The target is a putative ribosomal subunit interface protein from Oxalobacter.

Target sequence: MAPTIITKGIKAGEAIQEYIQERMDTMLSHTQNSIDYIMIRLSDTNRIKSGFKKRCLIQLSLPGMSPIVVTEFAADMKSAFDSATRRASRLLNKTLSKAKEISHTTMPLYINRPILDLN

Starting antibody Fv, numbered sequentially along each chain: VH: EVQLVQSGAEVKKPGASVKVSCKASGYTFTDSAIHWVRQAPGQGLEWIGGIFLRSGHAKYRQKFQGRVTMTADTSTSTVYMELSSLRSEDTAVYYCARRYFPWISSSFINTLDVWGQGTLVTVSS VL: DVQVTQSPSSLSASVGDRVTITCRSSQSLLGSNEFIYLSWYLHKPGKAPQLLIYEASNRASGVPDRFSGSGSGTDFTLTISSLQPEDFATYYCMQDVNDPLTFGQGTKVEIK

Predicted starting complex, target first:
């Protein structure tokens, strides 16, 4: 799965791109749902929140569900990305578990509108 | 050159169905979504729905739910929109438009950036 | 549904005039992913809509610099600094922060 990587004020070298793709593939390896797309924003911010300048935002867009969006800060880009990935993975697993519980109901669902409304 | 080329004009009677095609070229088809937007005579632009080509998942505006189906053929890089139970108010020009998801970009365009030429669908008795 | 409302619905102007079109949204168009989900399109009869401005203020490739966009939150403006004969068209704002995607009603720009 190839994410869209958006950079601001930094370059994402080949090593970090490969690392990102490997981690996204790992995060999705235990899911049975297709992802519509993945967006990752990497930036070097002038904002000093807790002394951390590197920022990683991850968006997971899920078929028929609200997107998962997480933002993390760290001193280096790999750490910001790792932290964002862990949080995104936790939220993905929660969302899929909740969707699995809902799919066991007798409530009718349209093919492209799961019981959870999209907004 | 990035292009979306649509099928030709159609004339239909009320109650019939129409299937409009949109062939993409010049980019990686599966790294995109294709949306459909129509304009009835004298009216503004109205979104019908879209399909994500990586997942094959389609979503539709509520008023079209049950009458519209969007499908894709990745081997020909073509999206189809089929609208059934046609009414005279479905007379419109139908556009396909893409949302593209590049691998890496510092200037990501997160909207409908390239549009097809349009397909006139006329519904008359 | 998120509604966007344009003003004016139509206008007449001379070549060289500054033209301003506004778009007001019923809710903020700033996404949780920090994108601003407001675009502007130019549409001429018989032609495909053309993207002018994305993310409120960024010109699309090939769009002349007389076109500019501004605004944030709920209030947005498209400005044509010096109207040219080729600029008579209908202009639309569009939001895509939430489904369904919605367009403003359009602003028809006619050259006197």
């Amino acid at each position: 799965m190839a994410p869209t990587i958006i950079t601001k004020g930094i370059k994402a070298g080949e090593a970090i791109q490969e690392y990102i793709q490997e981690r996204m593939d790992t995060m999705l390896s235990h899911t049975q749902n297709s992802i519509d797309y993945i967006m990752i924003r990497l930036s070097d911010t002038n904002r000093i929140k807790s002394g951390f300048k590197k920022r990683c935002l991850i968006q997971l867009s899920l078929p028929g569900m609200s997107p998962i969006v997480v933002t993390e800060f760290a001193a280096d880009m790999k750490s910001a990305f790792d932290s964002a990935t862990r949080r995104a993975s936790r939220l993905l697993n929660k969302t899929l578990s909740k969707a699995k519980e809902i799919s066991h109901t007798t409530m009718p669902l349209y093919i492209n509108r799961p019981i959870l409304d999209l907004n | 050159e990035v292009q979306l080329v649509q099928s030709g004009a159609e004339v239909k009677k009320p109650g019939a169905s129409v299937k409009v095609s949109c062939k993409a070229s010049g980019y990686t088809f599966t790294d995109s979504a294709i949306h459909w937007v129509r304009q009835a005579p004298g009216q503004g632009l109205e979104w019908i729905g879209g399909i994500f080509l990586r997942s094959g998942h389609a979503k539709y505006r509520q008023k079209f739910q049950g009458r519209v189906t969007m499908t894709a053929d990745t081997s020909t890089s073509t999206v189809y929109m089929e609208l059934s139970s046609l009414r005279s108010e479905d007379t419109a020009v139908y556009y396909c438009a893409r949302r593209y998801f590049p691998w890496i970009s510092s200037s990501f365009i997160n909207t409908l950036d390239v549009w097809g030429q349009g397909t006139l669908v006329t519904v008359s008795s | 549904d998120v509604q966007v409302t344009q003003s004016p619905s139509s206008l007449s102007a001379s070549v060289g005039d500054r033209v301003t079109i506004t778009c007001r949204s019923s809710q903020s168009l700033l996404g949780s992913n920090e994108f601003i989900y407001l675009s502007w399109y130019l549409h001429k009869p018989g032609k495909a809509p053309q993207l002018l401005i994305y993310e409120a203020s960024n010109r699309a490739s090939g769009v002349p610099d007389r076109f500019s966009g501004s605004g944030s939150g709920t209030d947005f403006t498209l400005t044509i600094s010096s109207l040219q004969p080729e600029d008579f068209a209908t202009y639309y704002c569009m939001q895509d922060v939430n489904d369904p995607l919605t367009f403003g009603q359009g602003t028809k720009v006619e050259i006197k």

All structures and binding outcomes here are computed predictions, with no experimental measurements behind them.

## Candidate 1

Does the light-chain S32->I variant gain or lose affinity relative to the starting design?

Prediction: Neither; affinity is about the same. In CDR-L1, serine only grazes target L57 and V69. Isoleucine rests against V69 and the pose shifts, but this hydrophobic contact brings no clear benefit.

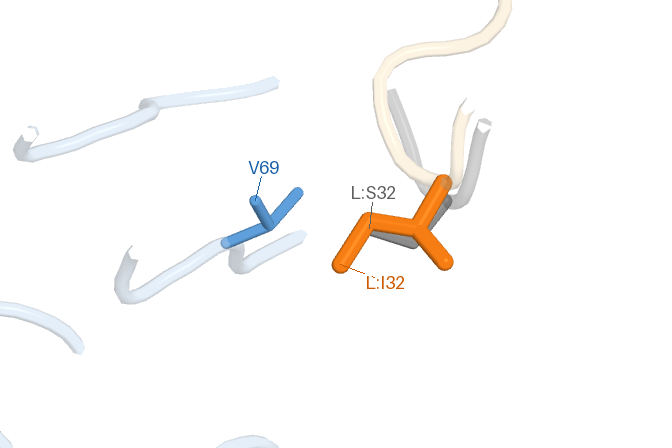
Light-chain S32->I beside target V69, with the old side chain gray, the new one orange and target residues blue. Throughout, dashed lines are the polar contacts of just the one model drawn; the discussion ignores those that don't recur across predictions.

## Candidate 2

Is light-chain F35->I an upgrade over the current lead, still the starting design?

Prediction: No, it's a downgrade. This CDR-L1 phenylalanine lies against target I6, M39 and R41, whereas isoleucine reaches only M39. The patch seems to need the ring's breadth as well as its hydrophobicity.

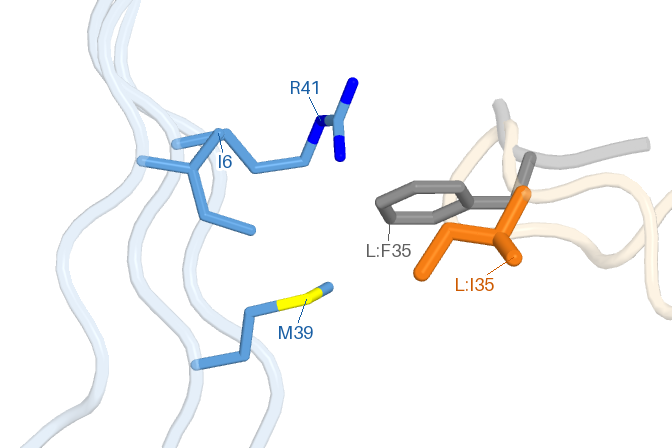
Light-chain F35->I with target I6, M39 and R41.

## Candidate 3

Does heavy-chain F52->A outperform the current lead at binding?

Prediction: No, it underperforms badly. In CDR-H2, the ring covers target D36 and Y37. With alanine, the antibody cannot be placed reliably, probably because a methyl group cannot replace that surface.

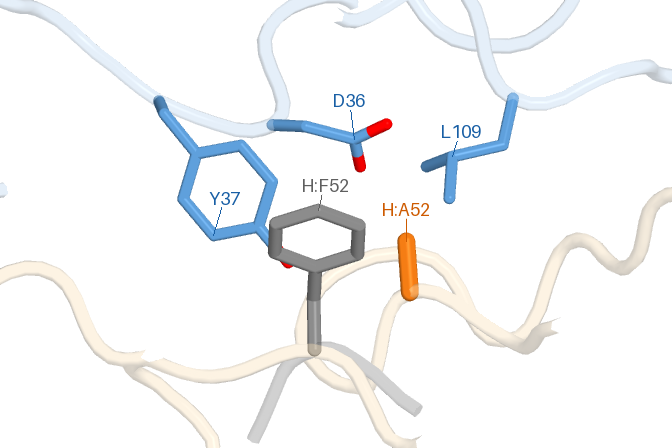
Heavy-chain F52->A with target D36, Y37 and L109.

## Candidate 4

What happens to binding with heavy-chain D31->Y / light-chain S32->P?

Prediction: Binding increases, and this becomes the current lead. In CDR-H1, aspartate has no lasting target contact, while tyrosine reaches target A2. In CDR-L1, proline turns a glancing contact into packing against target V69. Added nonpolar contact may explain the gain, but neither mutation can be credited alone.

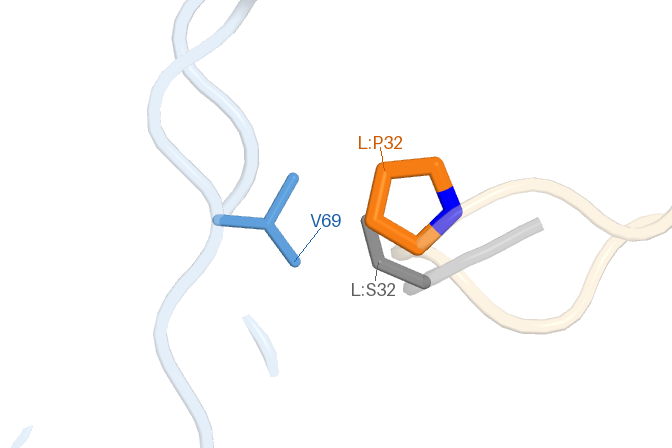
Light-chain S32->P with target V69.

## Candidate 5

Does the heavy-chain P102->H / S105->I variant gain or lose affinity?

Prediction: It loses a great deal. In the lead's CDR-H3, P102 sits against target T4 and makes a backbone hydrogen bond to it, while S105 pairs backbone to backbone with target I5 and T7. The variant has no dependable pose. Bulkier side chains may disrupt this pairing, though either mutation could be responsible.

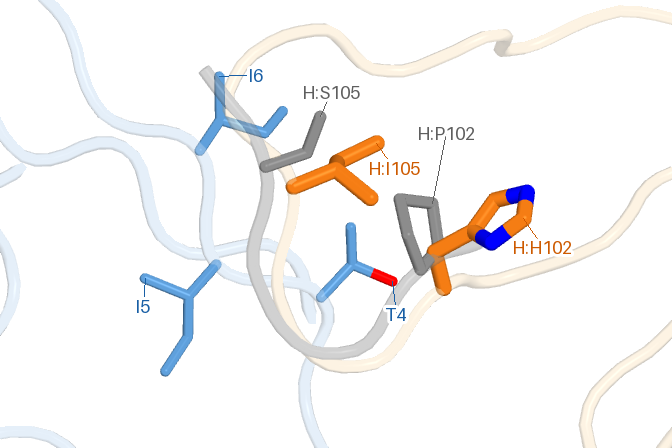
Heavy-chain P102->H / S105->I with target T4, I5 and I6.

## Candidate 6

Is heavy-chain R54->Y / I104->F an upgrade for binding?

Prediction: No, it's a downgrade. Tyrosine in CDR-H2 keeps arginine's contact with target M1 and adds a hydrogen bond to its backbone. Phenylalanine in CDR-H3 retains target I5 and Q17 and adds T7 and A12. However, the pose shifts and heavy-chain S105 loses its backbone bond to target T7, which may outweigh the additions.

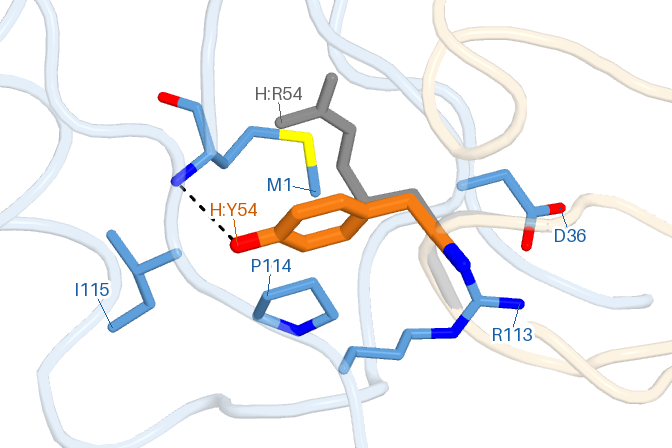
Heavy-chain R54->Y near target M1, D36 and R113, with the old binder laid onto the new pose.

## Candidate 7

Does heavy-chain I104->F / light-chain N33->W outperform the current lead?

Prediction: No, it falls far behind. In the lead, heavy-chain I104 contacts target I5 and Q17. Light-chain N33, in CDR-L1, lies against target M39 and hydrogen-bonds to Q59 and, through its backbone, to R41. No trustworthy pose emerges for the variant. Tryptophan may be too large for this partly polar site, but its effect is not isolated.

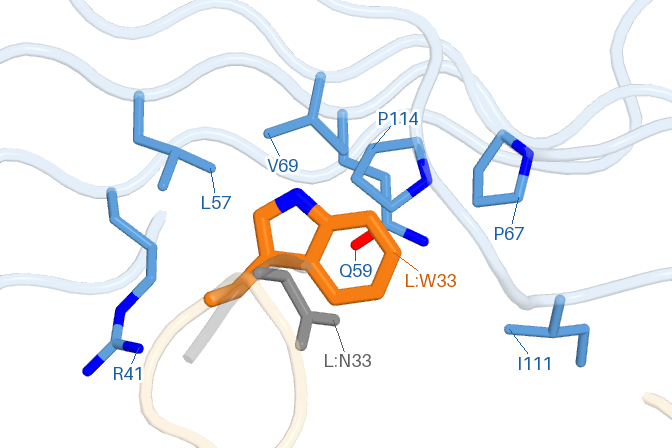
Light-chain N33->W with target residues including R41, L57 and Q59.

## Candidate 8

If heavy-chain S105->H is introduced, what happens to binding?

Prediction: Binding decreases. Histidine keeps the backbone bond to target I5 but loses that to T7. The pose moves, and heavy-chain W103 no longer packs against target I5. A ring here appears to disturb the loop's fit along the target strand.

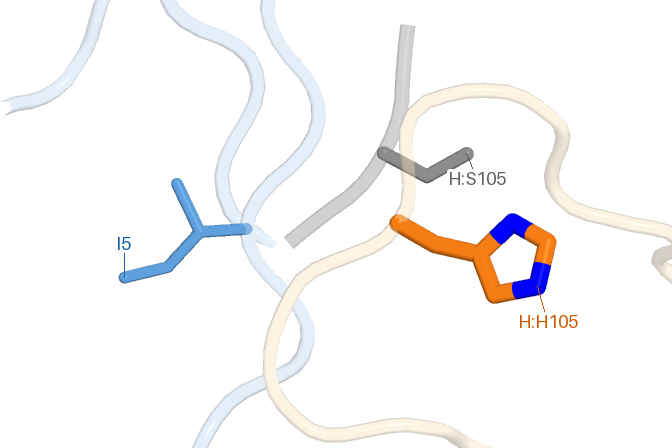
Heavy-chain S105->H with target I5.

## Candidate 9

Does heavy-chain S55->N / light-chain N33->W gain or lose affinity?

Prediction: It loses affinity sharply. In the lead, heavy-chain S55 in CDR-H2 hydrogen-bonds to target D36, and light-chain N33 engages target M39, R41 and Q59. The variant's placement is uncertain. Both candidates carrying this tryptophan fare very poorly, which casts suspicion on it, although each includes another mutation.

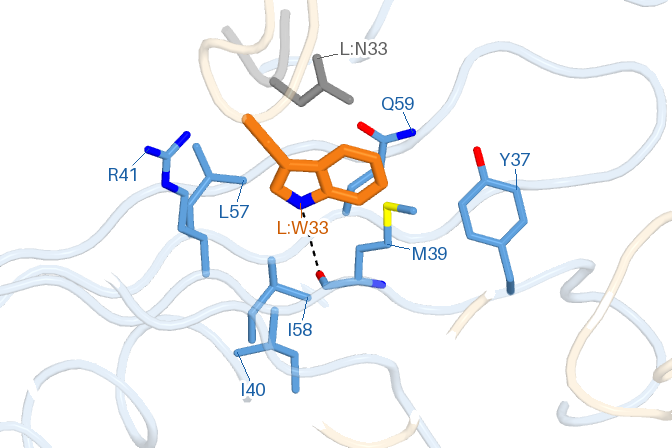
Light-chain N33->W with target residues including M39, R41 and Q59.

## Candidate 10

Is heavy-chain P102->F an upgrade over the current lead?

Prediction: No, it's a large downgrade. Proline fits against target T4, whereas phenylalanine leaves no reliable pose to inspect. Added bulk, loss of proline's backbone restraint, or both could unsettle CDR-H3.

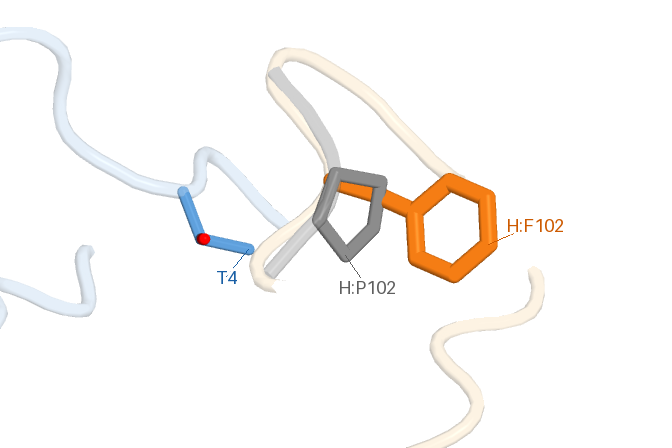
Heavy-chain P102->F with target T4.

## Candidate 11

Does heavy-chain P102->V outperform the current lead at binding?

Prediction: No, it underperforms. Valine preserves the backbone bond to target T4 but loses proline's packing there. The pose shifts, and light-chain N33 picks up target L57. Valine costs less than phenylalanine, suggesting that both compactness and proline's particular shape matter.

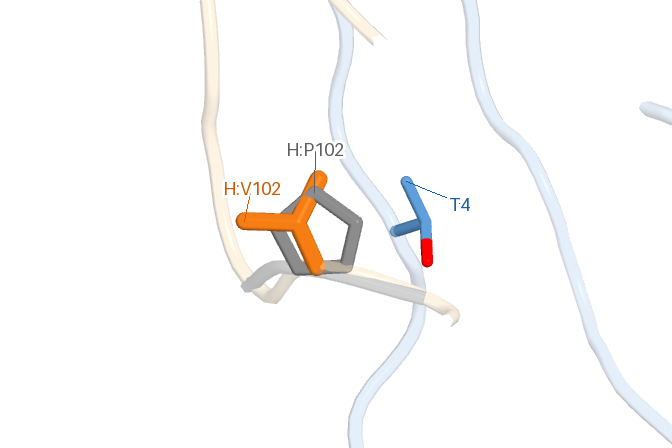
Heavy-chain P102->V with target T4.

## Candidate 12

What happens to binding with light-chain L101->W?

Prediction: Binding increases, and the mutation joins the current lead. In CDR-L3, leucine makes no consistent target contact, while the larger tryptophan reaches N119, the target's last residue. Heavy-chain K59 gains a hydrogen bond to that residue, light-chain Y37 to its backbone, and heavy-chain R99 to target Y37. These gains seem to outweigh light-chain P32 losing its packing against target V69.

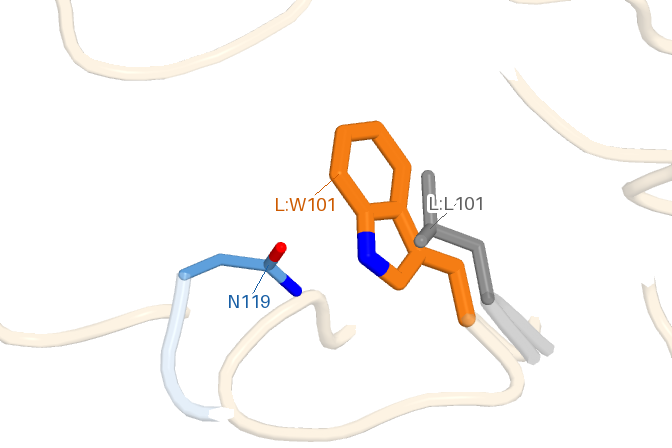
Light-chain L101->W with target N119.

## Candidate 13

Does the heavy-chain S105->T variant gain or lose affinity?

Prediction: It gains affinity and becomes the current lead. Threonine keeps serine's backbone bonds to target I5 and T7. Elsewhere, heavy-chain R54 gains a hydrogen bond to the backbone of target A2, and heavy-chain F108 gains packing against target M39. Small and branched, threonine favors extended backbones and may steady the pairing that histidine disturbs.

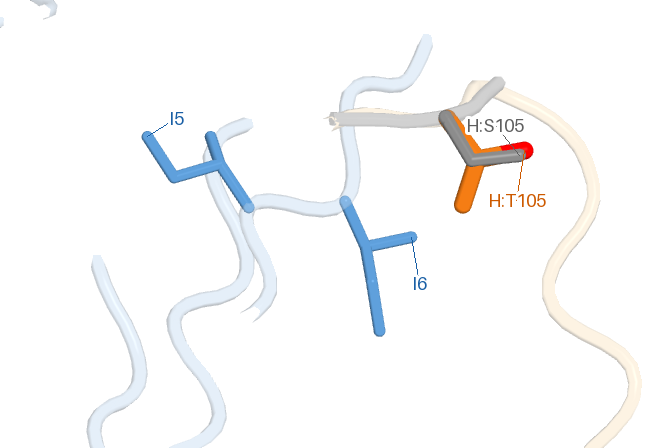
Heavy-chain S105->T with target I5 and I6.

## Candidate 14

Is heavy-chain F108->N an upgrade for binding?

Prediction: No, it's a steep downgrade. This CDR-H3 ring spans target T4, I6 and M39, while asparagine retains only I6. A smaller, polar side chain probably leaves this largely hydrophobic surface poorly covered.

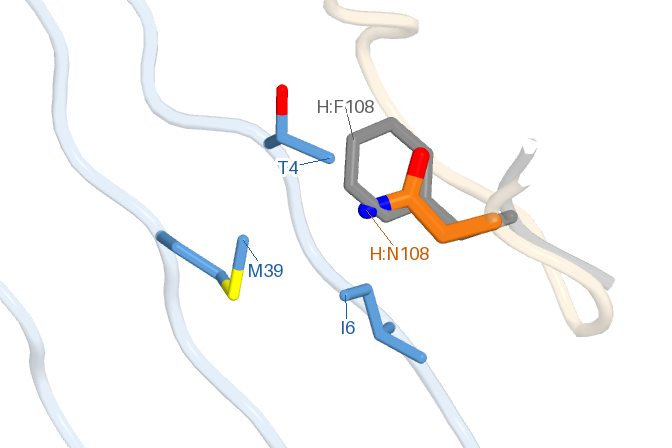
Heavy-chain F108->N with target T4, I6 and M39.

## Candidate 15

Does heavy-chain S106->N outperform the current lead at binding?

Prediction: No, they perform about alike, and serine stays. Either residue merely brushes target T7, so this CDR-H3 side chain seems to contribute little.

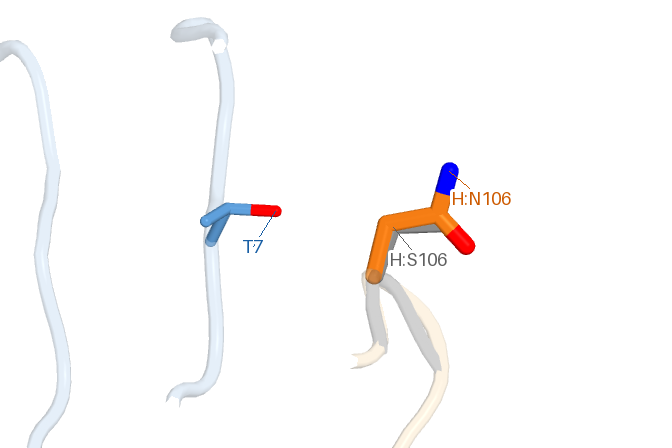
Heavy-chain S106->N with target T7.

## The resulting design

Which design comes out best?

Prediction: Candidate 13, carrying heavy-chain D31->Y / S105->T and light-chain S32->P / L101->W. It is expected to bind far better than the starting design, and its interface is modelled with confidence.

Final sequence: VH: EVQLVQSGAEVKKPGASVKVSCKASGYTFTYSAIHWVRQAPGQGLEWIGGIFLRSGHAKYRQKFQGRVTMTADTSTSTVYMELSSLRSEDTAVYYCARRYFPWITSSFINTLDVWGQGTLVTVSS VL: DVQVTQSPSSLSASVGDRVTITCRSSQSLLGPNEFIYLSWYLHKPGKAPQLLIYEASNRASGVPDRFSGSGSGTDFTLTISSLQPEDFATYYCMQDVNDPWTFGQGTKVEIK

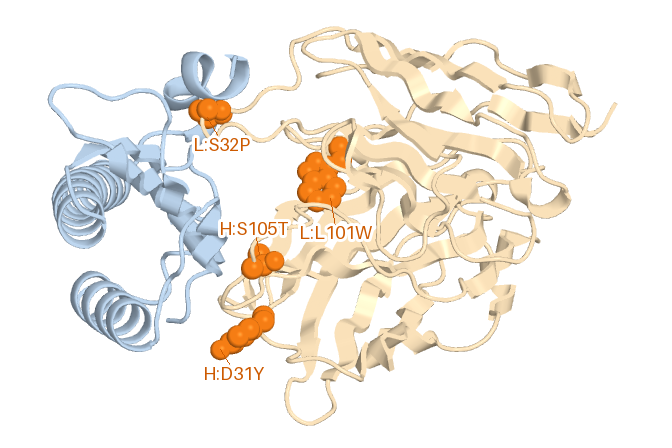
The final complex, with the target pale blue, the binder pale orange and side chains that differ from the start as orange spheres.

## What does this target want from a binder?

The predictions favor a CDR-H3 that pairs with the target strand from T4 to T7. On the heavy chain, that means proline at 102 and a small residue, preferably threonine, at 105. Between them, W103 and I104 lay hydrophobic side chains against target I5 and the helix residue Q17, though W103 is never varied.

They also favor broad aromatic rings: heavy-chain F108 and light-chain F35 over target I6 and M39, and heavy-chain F52 over target D36 and Y37. Polar contacts flank these, including heavy-chain S55 with target D36, light-chain N33 with target Q59, and an untested salt bridge from light-chain E34 to target R55.

Larger side chains look most useful where contact is initially absent. Tryptophan is favored at light-chain 101, although its packing on target N119 is not among the final model's main contacts. Heavy-chain Y31 is supported only together with light-chain P32.

The predictions argue against shrinking the central rings, putting bulky residues at heavy-chain 102 or 105, and trading backbone pairing for extra side-chain contact. Phenylalanine at heavy-chain 104 and tryptophan at light-chain 33 also look risky, though both appear only alongside other mutations.